# Fitting an antibody Fv to a helix-turn-helix DNA binding domain protein

A binder for this helix-turn-helix DNA binding domain protein faces a mixed chemical problem. The site places acidic side chains, arginines and nonpolar groups close together, across helices and a connecting loop. Covering such a surface means stripping water from polar groups, a cost that good partners and a close fit must repay.

Target sequence: MATTKPAEVDTVLVSCDALAAYMEDGRFSVRSLARAVEVILVRDWVAGRPRPTCSSASIGHLRSGARRRCRRDRARAIEEALGATSGSLFRMKVRPDDWYLANAA

Starting Fv: VH: QVQLQQPGAELVKPGASVKLSCKASGYFSPKDTINWVKQRPGQGLEWIGNVYTRFGVENYNEKFKNKATLTVDTSSSTAYMQLSSLTSDDSAFYYCVRLYGPHVEYWGQGTLVTVSA VL: EIVMTQAAPSVPVTPGESVSISCRSSKSLLGYTGYNSLNWFLQRPGQSPQLLIYRASNRASGVPDRFSGSGSETAFTLRTSRVEAEDVGVYYCMQDTADDGTFGSGTKLELK

Structure prediction before any mutation:
Amino acid sequence: MATTKPAEVDTVLVSCDALAAYMEDGRFSVRSLARAVEVILVRDWVAGRPRPTCSSASIGHLRSGARRRCRRDRARAIEEALGATSGSLFRMKVRPDDWYLANAA
Amino acid sequence: QVQLQQPGAELVKPGASVKLSCKASGYFSPKDTINWVKQRPGQGLEWIGNVYTRFGVENYNEKFKNKATLTVDTSSSTAYMQLSSLTSDDSAFYYCVRLYGPHVEYWGQGTLVTVSA
Amino acid sequence: EIVMTQAAPSVPVTPGESVSISCRSSKSLLGYTGYNSLNWFLQRPGQSPQLLIYRASNRASGVPDRFSGSGSETAFTLRTSRVEAEDVGVYYCMQDTADDGTFGSGTKLELK
């Protein structure tokens, strides 16, 4: 029985090209977007937990399409930093079981 | 309508610091940056750095990393640049530039900094 | 570090002529979405710089249609047809990739 890790990634990037377009319109680099995202995450940070971070590499992998999964809090922070409508760049990940049921009809 | 207001001139002594202000009209959005540009009289433009005004995220030209410090006060819609350890090489016009997206920009009138013993 | 090169420090012109100003970058300015992060500015005597062209080929609001930009990646050209007296000044190219901004050295457009 293979255990699936807890869903640390709540969302999936819909389009890396759309992310890149929002970044270019806002003149964000991977570095400056990562810093802006970190500011937002720290704003919502709960005392007693490790301080949240966001690396340039994490943003770069999303923009290039090398990675599409993203934790919900980071995905929302990216959308906020870019001025995008919540949910427009990242959508909730459909779990395999839920996907099968939704598409069996 | 003036979008950015800068003081016209600052006379300072060598070795001192100066803090230049740039007051924006209106409200900052997530995409607004305030950029700073140096121009010595009769010479070209040099980009110093910028700040993403809603988040306080700064980027610096490496040449100015140890000369300039950029800050923003969002409550007053004012950006600041502090220049430290002033020398005659720092005598120049300093423009602030508000950028929003790829095609919207506003230039301040510039502040003439004169470093004189 | 991206170096922006404007090989001509000045270009003398007669009113009514067409003129082109060149700019080269040491690295490609082509972005992920296919746009080049290259801007052109005009600084008239005694004035702040004015944006003419953004993303290599788009005229800024209020800029006369006699100005046009072209080029991609590392080589860019600003062209103005039928030069007028108000076009006198220094033209700067600038790259503005997100973490960095760099001006070219400028090209002065002078009346003969």

All structures and effects on binding here are a model's predictions, not measurements. Numbering is sequential along each chain. Binder residues are labelled heavy or light, and all others belong to the target.

In the starting design, heavy CDR-H2 lies against target F28, S32, A36 and their neighbors. Heavy CDR-H3 and light CDR-L3 meet R27, while light CDR-L1 covers A20, A21 and E24. Each variant is built on the best design so far and compared with it.

## Heavy K31->R / heavy N59->R

One would expect this variant to bind much more weakly than the starting design. Originally, heavy K31 rests against target G26 and heavy N59 grazes S32. With both arginines present, the Fv cannot be placed reliably, so there are no new contacts to interpret or to pin on either mutation. The starting design stays.

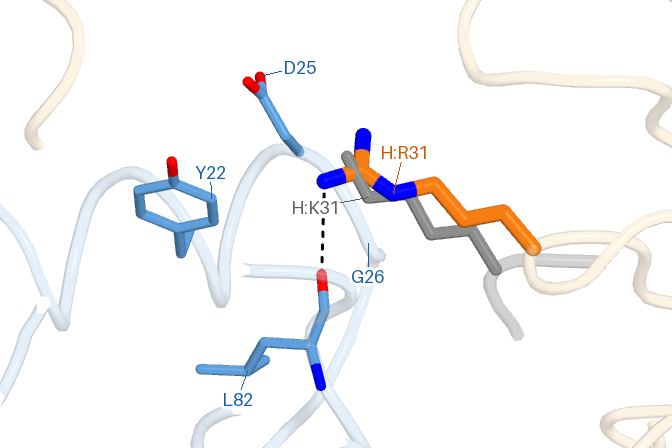
Heavy K31->R near target D25 and G26, with the old side chain gray, the new one orange and target residues blue. Dashes in these pictures mark polar contacts in a single prediction; the text counts only contacts that most of the models share.

## Heavy Y52->F

This mutation is predicted to enhance affinity. Heavy Y52 contacts target F28 and S32 and hydrogen-bonds to the R27 backbone. Phenylalanine keeps only the F28 contact. Nearby, heavy F55 reaches V39, and heavy R54 gains a salt bridge to E80 while approaching the like-charged R43.

A hydrogen bond is not automatically a net gain. The hydroxyl may cost more to bury than it returns, or removing it may let the loop settle better. Heavy F52 is carried forward.

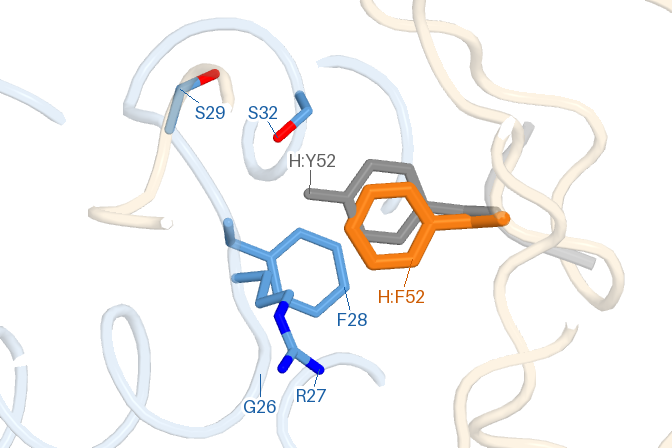
Heavy Y52->F beside target R27, F28 and S32.

## Heavy R54->H / heavy P102->K / light G31->Y

This variant is predicted to be a poorer binder than the best design so far. Heavy H54 gives up the arginine's salt bridge to target E80. Heavy K102 makes a backbone hydrogen bond to R27, which the proline only brushed, and light Y31 covers E24 more fully than glycine.

Elsewhere, heavy K31 pairs with D25, but heavy E58 loses its bridge to R35 and light T33 its backbone bond to E24. The losses plausibly outweigh the gains, and none of the mutations is kept.

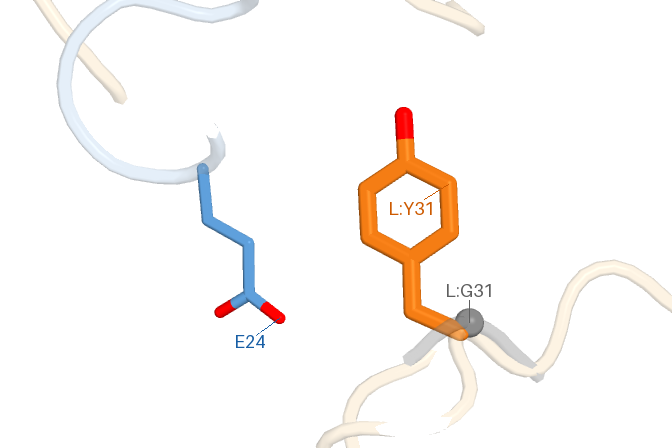
Light G31->Y beside target E24, with the old binder laid onto the new pose.

## Heavy F52->W / light Y32->A / light Y35->K

With these mutations, the modelled Fv grips the target far less well. Heavy W52 spreads from target F28 onto G26, R27 and S32. Light A32 retains only faint contact with A20 and E24, whereas the tyrosine lay along D17, A20 and A21 and made a backbone bond to E24. Light K35 just reaches E24 from a previously uninvolved position.

An oversized ring or the lost helix contacts could be responsible, but this variant cannot separate them. It is set aside.

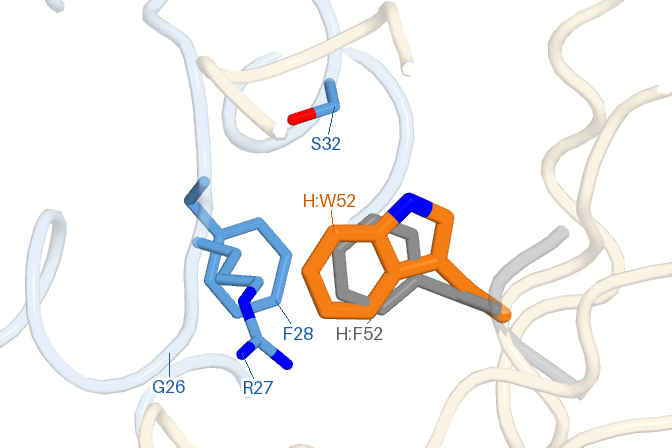
Heavy F52->W among target G26, R27, F28 and S32.

## Heavy E58->T / heavy L99->W / light G31->L

My read on this combination is a probable gain in predicted affinity. Heavy T58 surrenders the salt bridge to target R35 but preserves the backbone hydrogen bond to R31. Heavy W99 replaces leucine against R27, and light L31 makes fuller contact with E24 than glycine did. Heavy K31 also pairs with D25 as light R55 lets go of it, and heavy F52 reaches S32.

An indole offers arginine a broad, electron-rich face, and leucine can cover the aliphatic stem of glutamate. Either could help, though credit belongs to the set. All three mutations are carried forward.

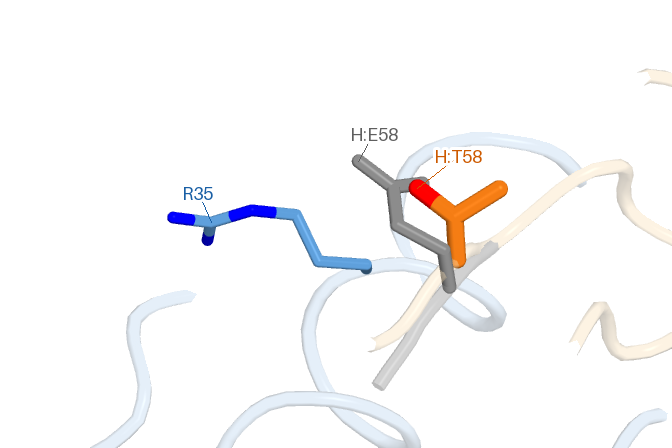
Heavy E58->T beside target R35.

## Heavy F52->E

Against this target, the mutation is predicted to be strongly unfavorable. Heavy F52 contacts target F28 and S32, while glutamate finds no lasting partner. New hydrogen bonds from heavy R54 to the backbone of E80 and A81 do not compensate. A carboxylate presumably prefers water to this aromatic neighborhood, so phenylalanine stays.

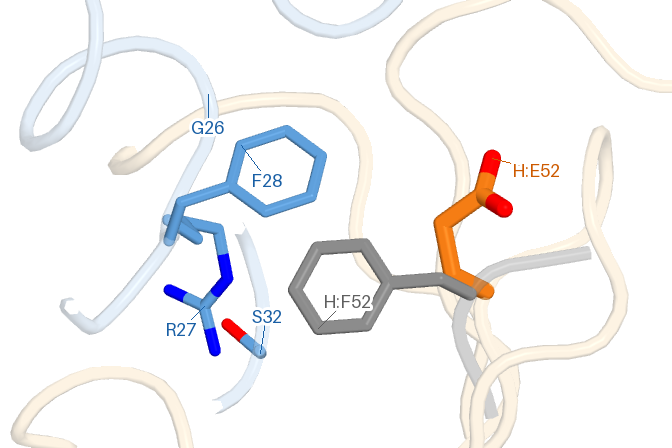
Heavy F52->E near target F28 and S32.

## Heavy F52->I

One would expect this variant to bind far more weakly than the best design so far. Heavy I52 still touches target F28, now joined by heavy F55, but loses S32. Nonpolar character alone seems insufficient, perhaps because a branched side chain cannot reproduce a flat ring's shape. The mutation is dropped.

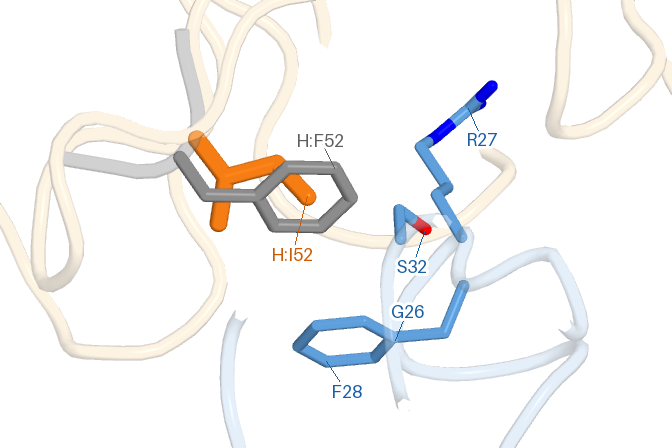
Heavy F52->I near target F28 and S32.

## Heavy F52->W

On its own, this mutation is computed to be strongly affinity-reducing. Heavy W52 retains target F28 and S32 and adds R27, so lost contacts do not explain the result. The larger ring may fit only with strain. It could also account for the earlier loss when tryptophan came with light-chain mutations. Heavy F52 remains.

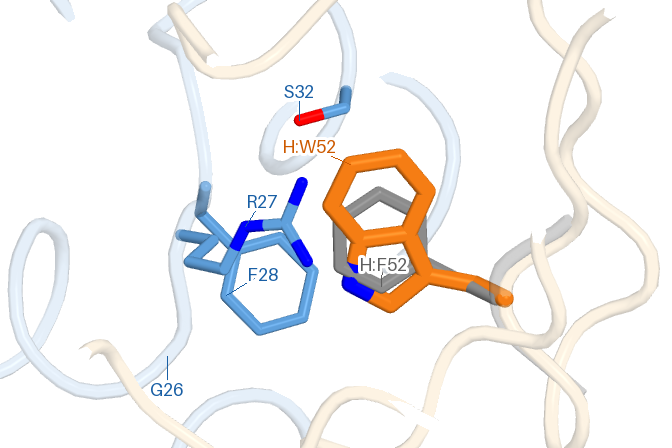
Heavy F52->W beside target R27, F28 and S32.

## Heavy F52->Y / light L31->W / light A98->Q

The prediction makes this a poorer binder than the best design so far. Heavy Y52 adds hydrogen bonds to target S32 and the R27 backbone. Light W31 contacts E24 as leucine did, and light Q98 shifts from F28 and S29 to R27 and F28. Meanwhile, light Y32 and light T33 lose their backbone bonds to E24.

The result agrees with the earlier preference for phenylalanine over tyrosine, but the disturbed CDR-L1 is another possible cause. Nothing is retained.

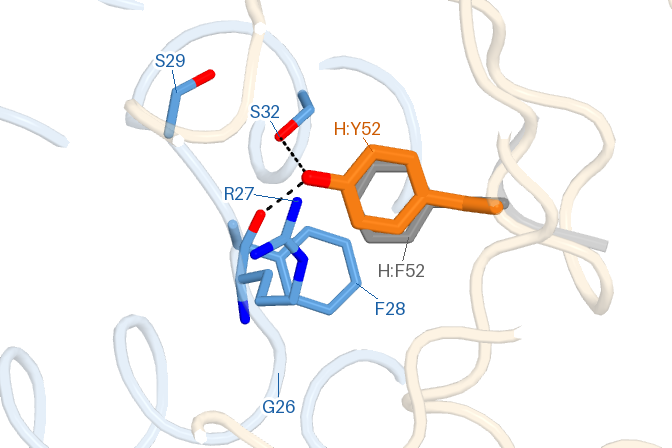
Heavy F52->Y beside target R27, F28 and S32.

## Heavy I34->M / light Y32->A

With this pair, the Fv is expected to grip the target about as well as before. Neither isoleucine nor methionine at heavy 34 engages the target. Light A32 loses the tyrosine's contact with target R63 but keeps the backbone hydrogen bond to E24. The ring appears dispensable here, perhaps because the main chain does the useful work. The best design so far is unchanged.

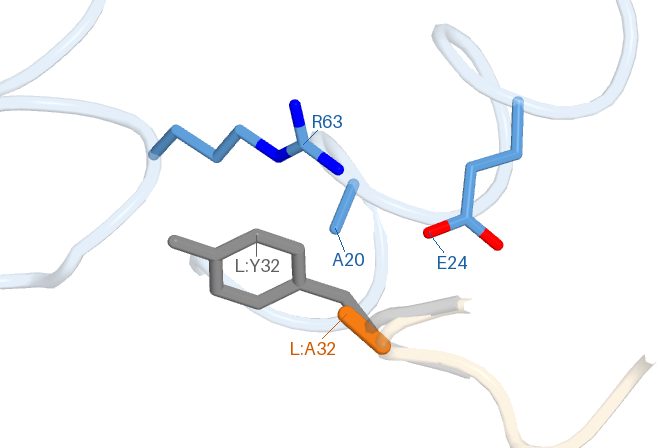
Light Y32->A near target A20, E24 and R63.

## Heavy F55->I / heavy N59->L

I read this variant as a large loss in predicted affinity. Heavy F55 covers a nonpolar patch of target A36, I40 and A81, and heavy N59 hydrogen-bonds to R31. After mutation, no dependable binding arrangement emerges. Isoleucine may cover the patch poorly and leucine's side chain cannot hydrogen-bond, but their effects are inseparable. Both are discarded.

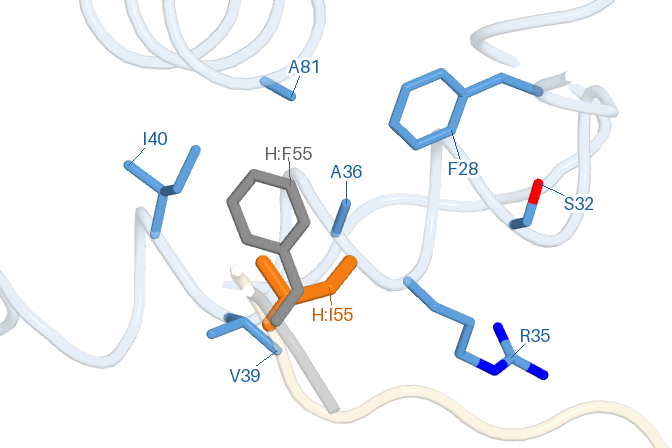
Heavy F55->I near target A36, I40 and A81, with the variant laid onto the earlier design's pose.

## Heavy T33->D / light T33->I

This pair is modelled as strongly unfavorable. Heavy D33 forms a salt bridge with target R27, which threonine only skimmed. Light I33 touches A20 and E24 but loses the threonine's side-chain and backbone hydrogen bonds to E24, and the light Y32 backbone bond goes too.

Even with light R55 now pairing with E24, the added salt bridges apparently cannot replace that network. Both threonines stay.

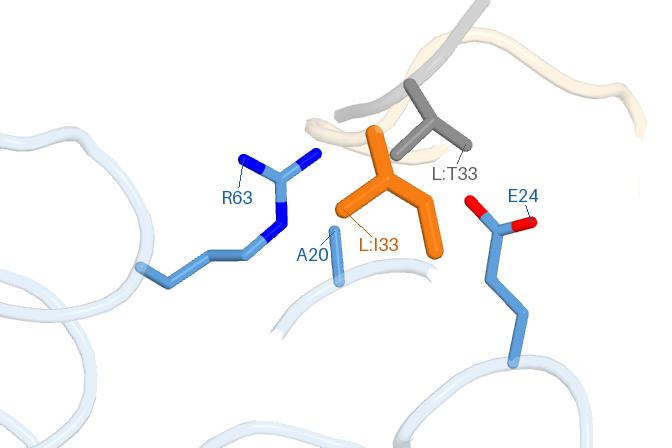
Light T33->I near target A20 and E24, with the old binder laid onto the new pose.

## Heavy T58->D / light L31->M / light T33->D

One would expect much weaker binding from this variant than from the best design so far. Heavy D58 trades the backbone bond to target R31 for a backbone bond and salt bridge to R35. Light M31 has less contact with E24 than leucine. Light D33 still touches A21, but puts a negative charge beside E24 in place of threonine's hydrogen bonds. Repulsion is a plausible contributor, and the variant is not kept.

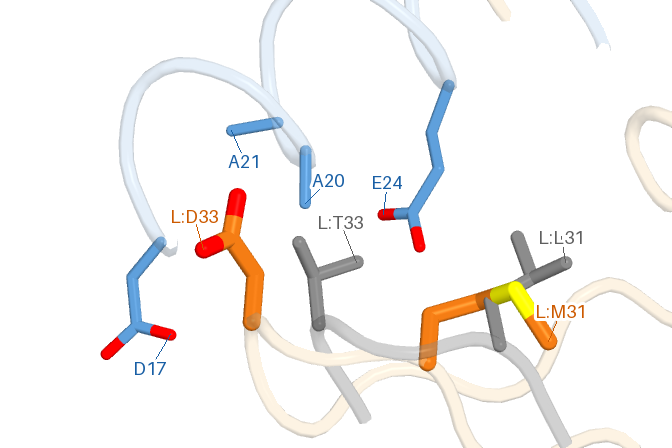
Light T33->D / light L31->M near target A20, A21 and E24.

## Heavy N35->F / light T33->I / light D96->N

These mutations are predicted to reduce affinity sharply. Beforehand, heavy N35 lies at the edge of target R27, light D96 forms a salt bridge with it, and light T33 hydrogen-bonds to E24. The variant's placement is too uncertain to assign contacts. Removing partners for both charged residues while adding bulk near R27 could explain the loss. The set is dropped.

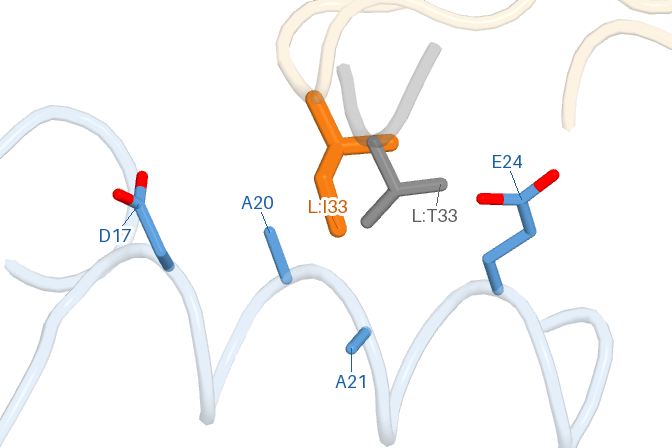
Light T33->I near target A20, A21 and E24.

## Light D96->F

This variant is predicted to bind less well than the best design so far. Light F96 still lies against target R27, but the aspartate's salt bridge is gone, and a new contact between heavy K31 and G26 does not make up for it. This isolated mutation suggests that charge pairing serves R27 better than a ring at this position. Light D96 stays.

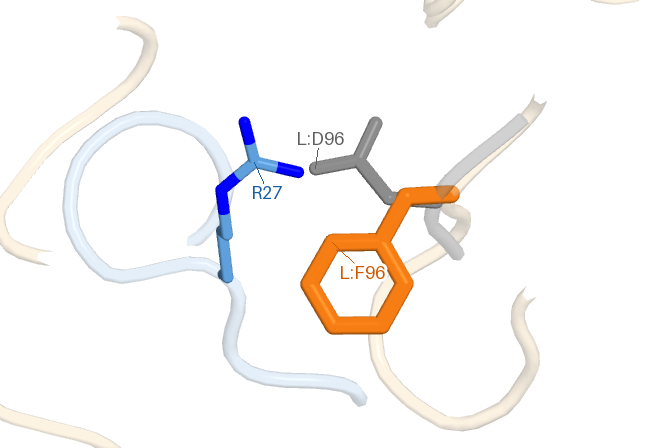
Light D96->F beside target R27.

## Heavy F52->L / heavy G101->Y / light A98->G

With these mutations, the predicted grip is far worse. Heavy L52 keeps target F28 but loses S32. Heavy Y101 lies across E24, D25 and R27, where glycine had only slight contact with the latter two. Light G98 gives up alanine's fit against F28 and S29, and light T33 loses its backbone bond to E24.

Leucine may share isoleucine's shape problem, although the other mutations could matter as much. None is carried forward.

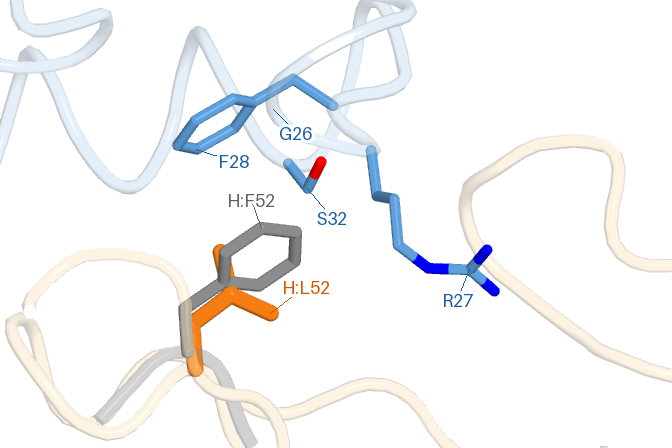
Heavy F52->L near target F28 and S32.

## Heavy H103->K / light Y35->K

My read on this pair is a probable gain in modelled affinity. Neither position holds a steady target contact before or after mutation, so direct contacts do not explain it. Loop conformation or longer-range attraction to target E24 and D25 might contribute. Light K35 also appeared in a much poorer variant, alongside heavy W52, and neither lysine is tested alone. Both are kept.

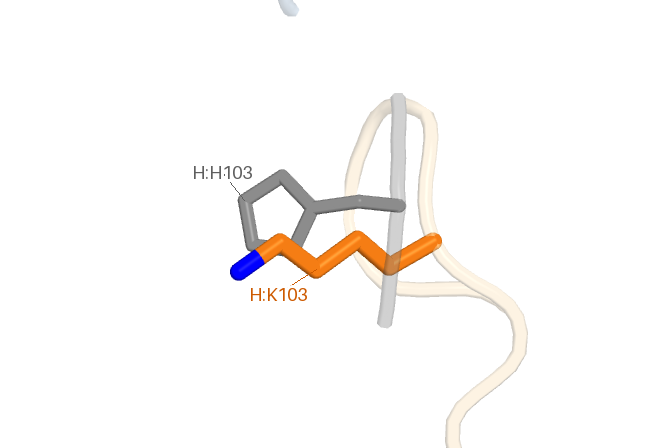
Heavy H103->K, with no target residue close enough to be drawn.

## The resulting design

The best design overall carries heavy Y52->F / heavy E58->T / heavy L99->W / heavy H103->K / light G31->L / light Y35->K. It is predicted to bind far better than the starting design, with a confidently modelled interface.

Final Fv: VH: QVQLQQPGAELVKPGASVKLSCKASGYFSPKDTINWVKQRPGQGLEWIGNVFTRFGVTNYNEKFKNKATLTVDTSSSTAYMQLSSLTSDDSAFYYCVRWYGPKVEYWGQGTLVTVSA VL: EIVMTQAAPSVPVTPGESVSISCRSSKSLLLYTGKNSLNWFLQRPGQSPQLLIYRASNRASGVPDRFSGSGSETAFTLRTSRVEAEDVGVYYCMQDTADDGTFGSGTKLELK

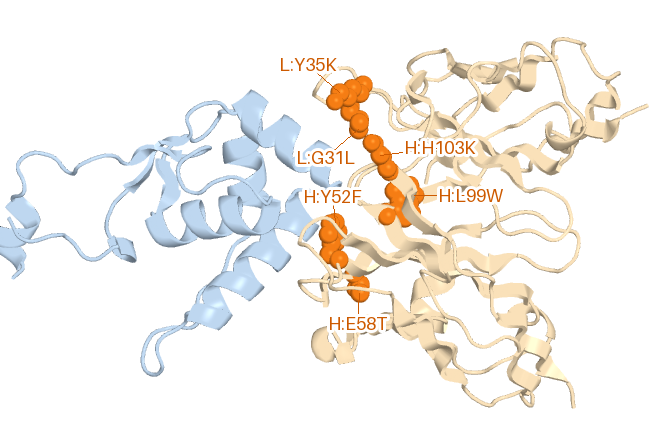
The whole final complex, with the target pale blue, the binder pale orange and side chains that differ from the start as orange spheres.

## What this target wants from a binder

The clearest predicted preference is for phenylalanine at heavy 52, against target R27, F28 and S32. Tyrosine fares worse, and tryptophan, isoleucine and glutamate far worse. Beside it, the favored design uses nonpolar heavy F55 and heavy V57 over the A36 region, while the heavy T58 backbone and heavy N59 hydrogen-bond to R31.

Around target R27, the predictions favor an acid at light 96, accompanied by aromatic heavy W99 and hydrogen bonding from heavy T33. At E24, they favor the small hydroxyl side chain of light T33 and intact CDR-L1 backbone bonds, with light L31 alongside. Heavy K31 supplies a positive partner for D25. Apart from heavy 52 and light 96, these choices rest on combined mutations or modelled contacts.

The predictions argue against removing the charge at light 96, placing an acidic or purely nonpolar side chain at light 33, or adding bulk at heavy 52. They also give no reason to collect salt bridges or hydrogen bonds at the expense of an existing fit.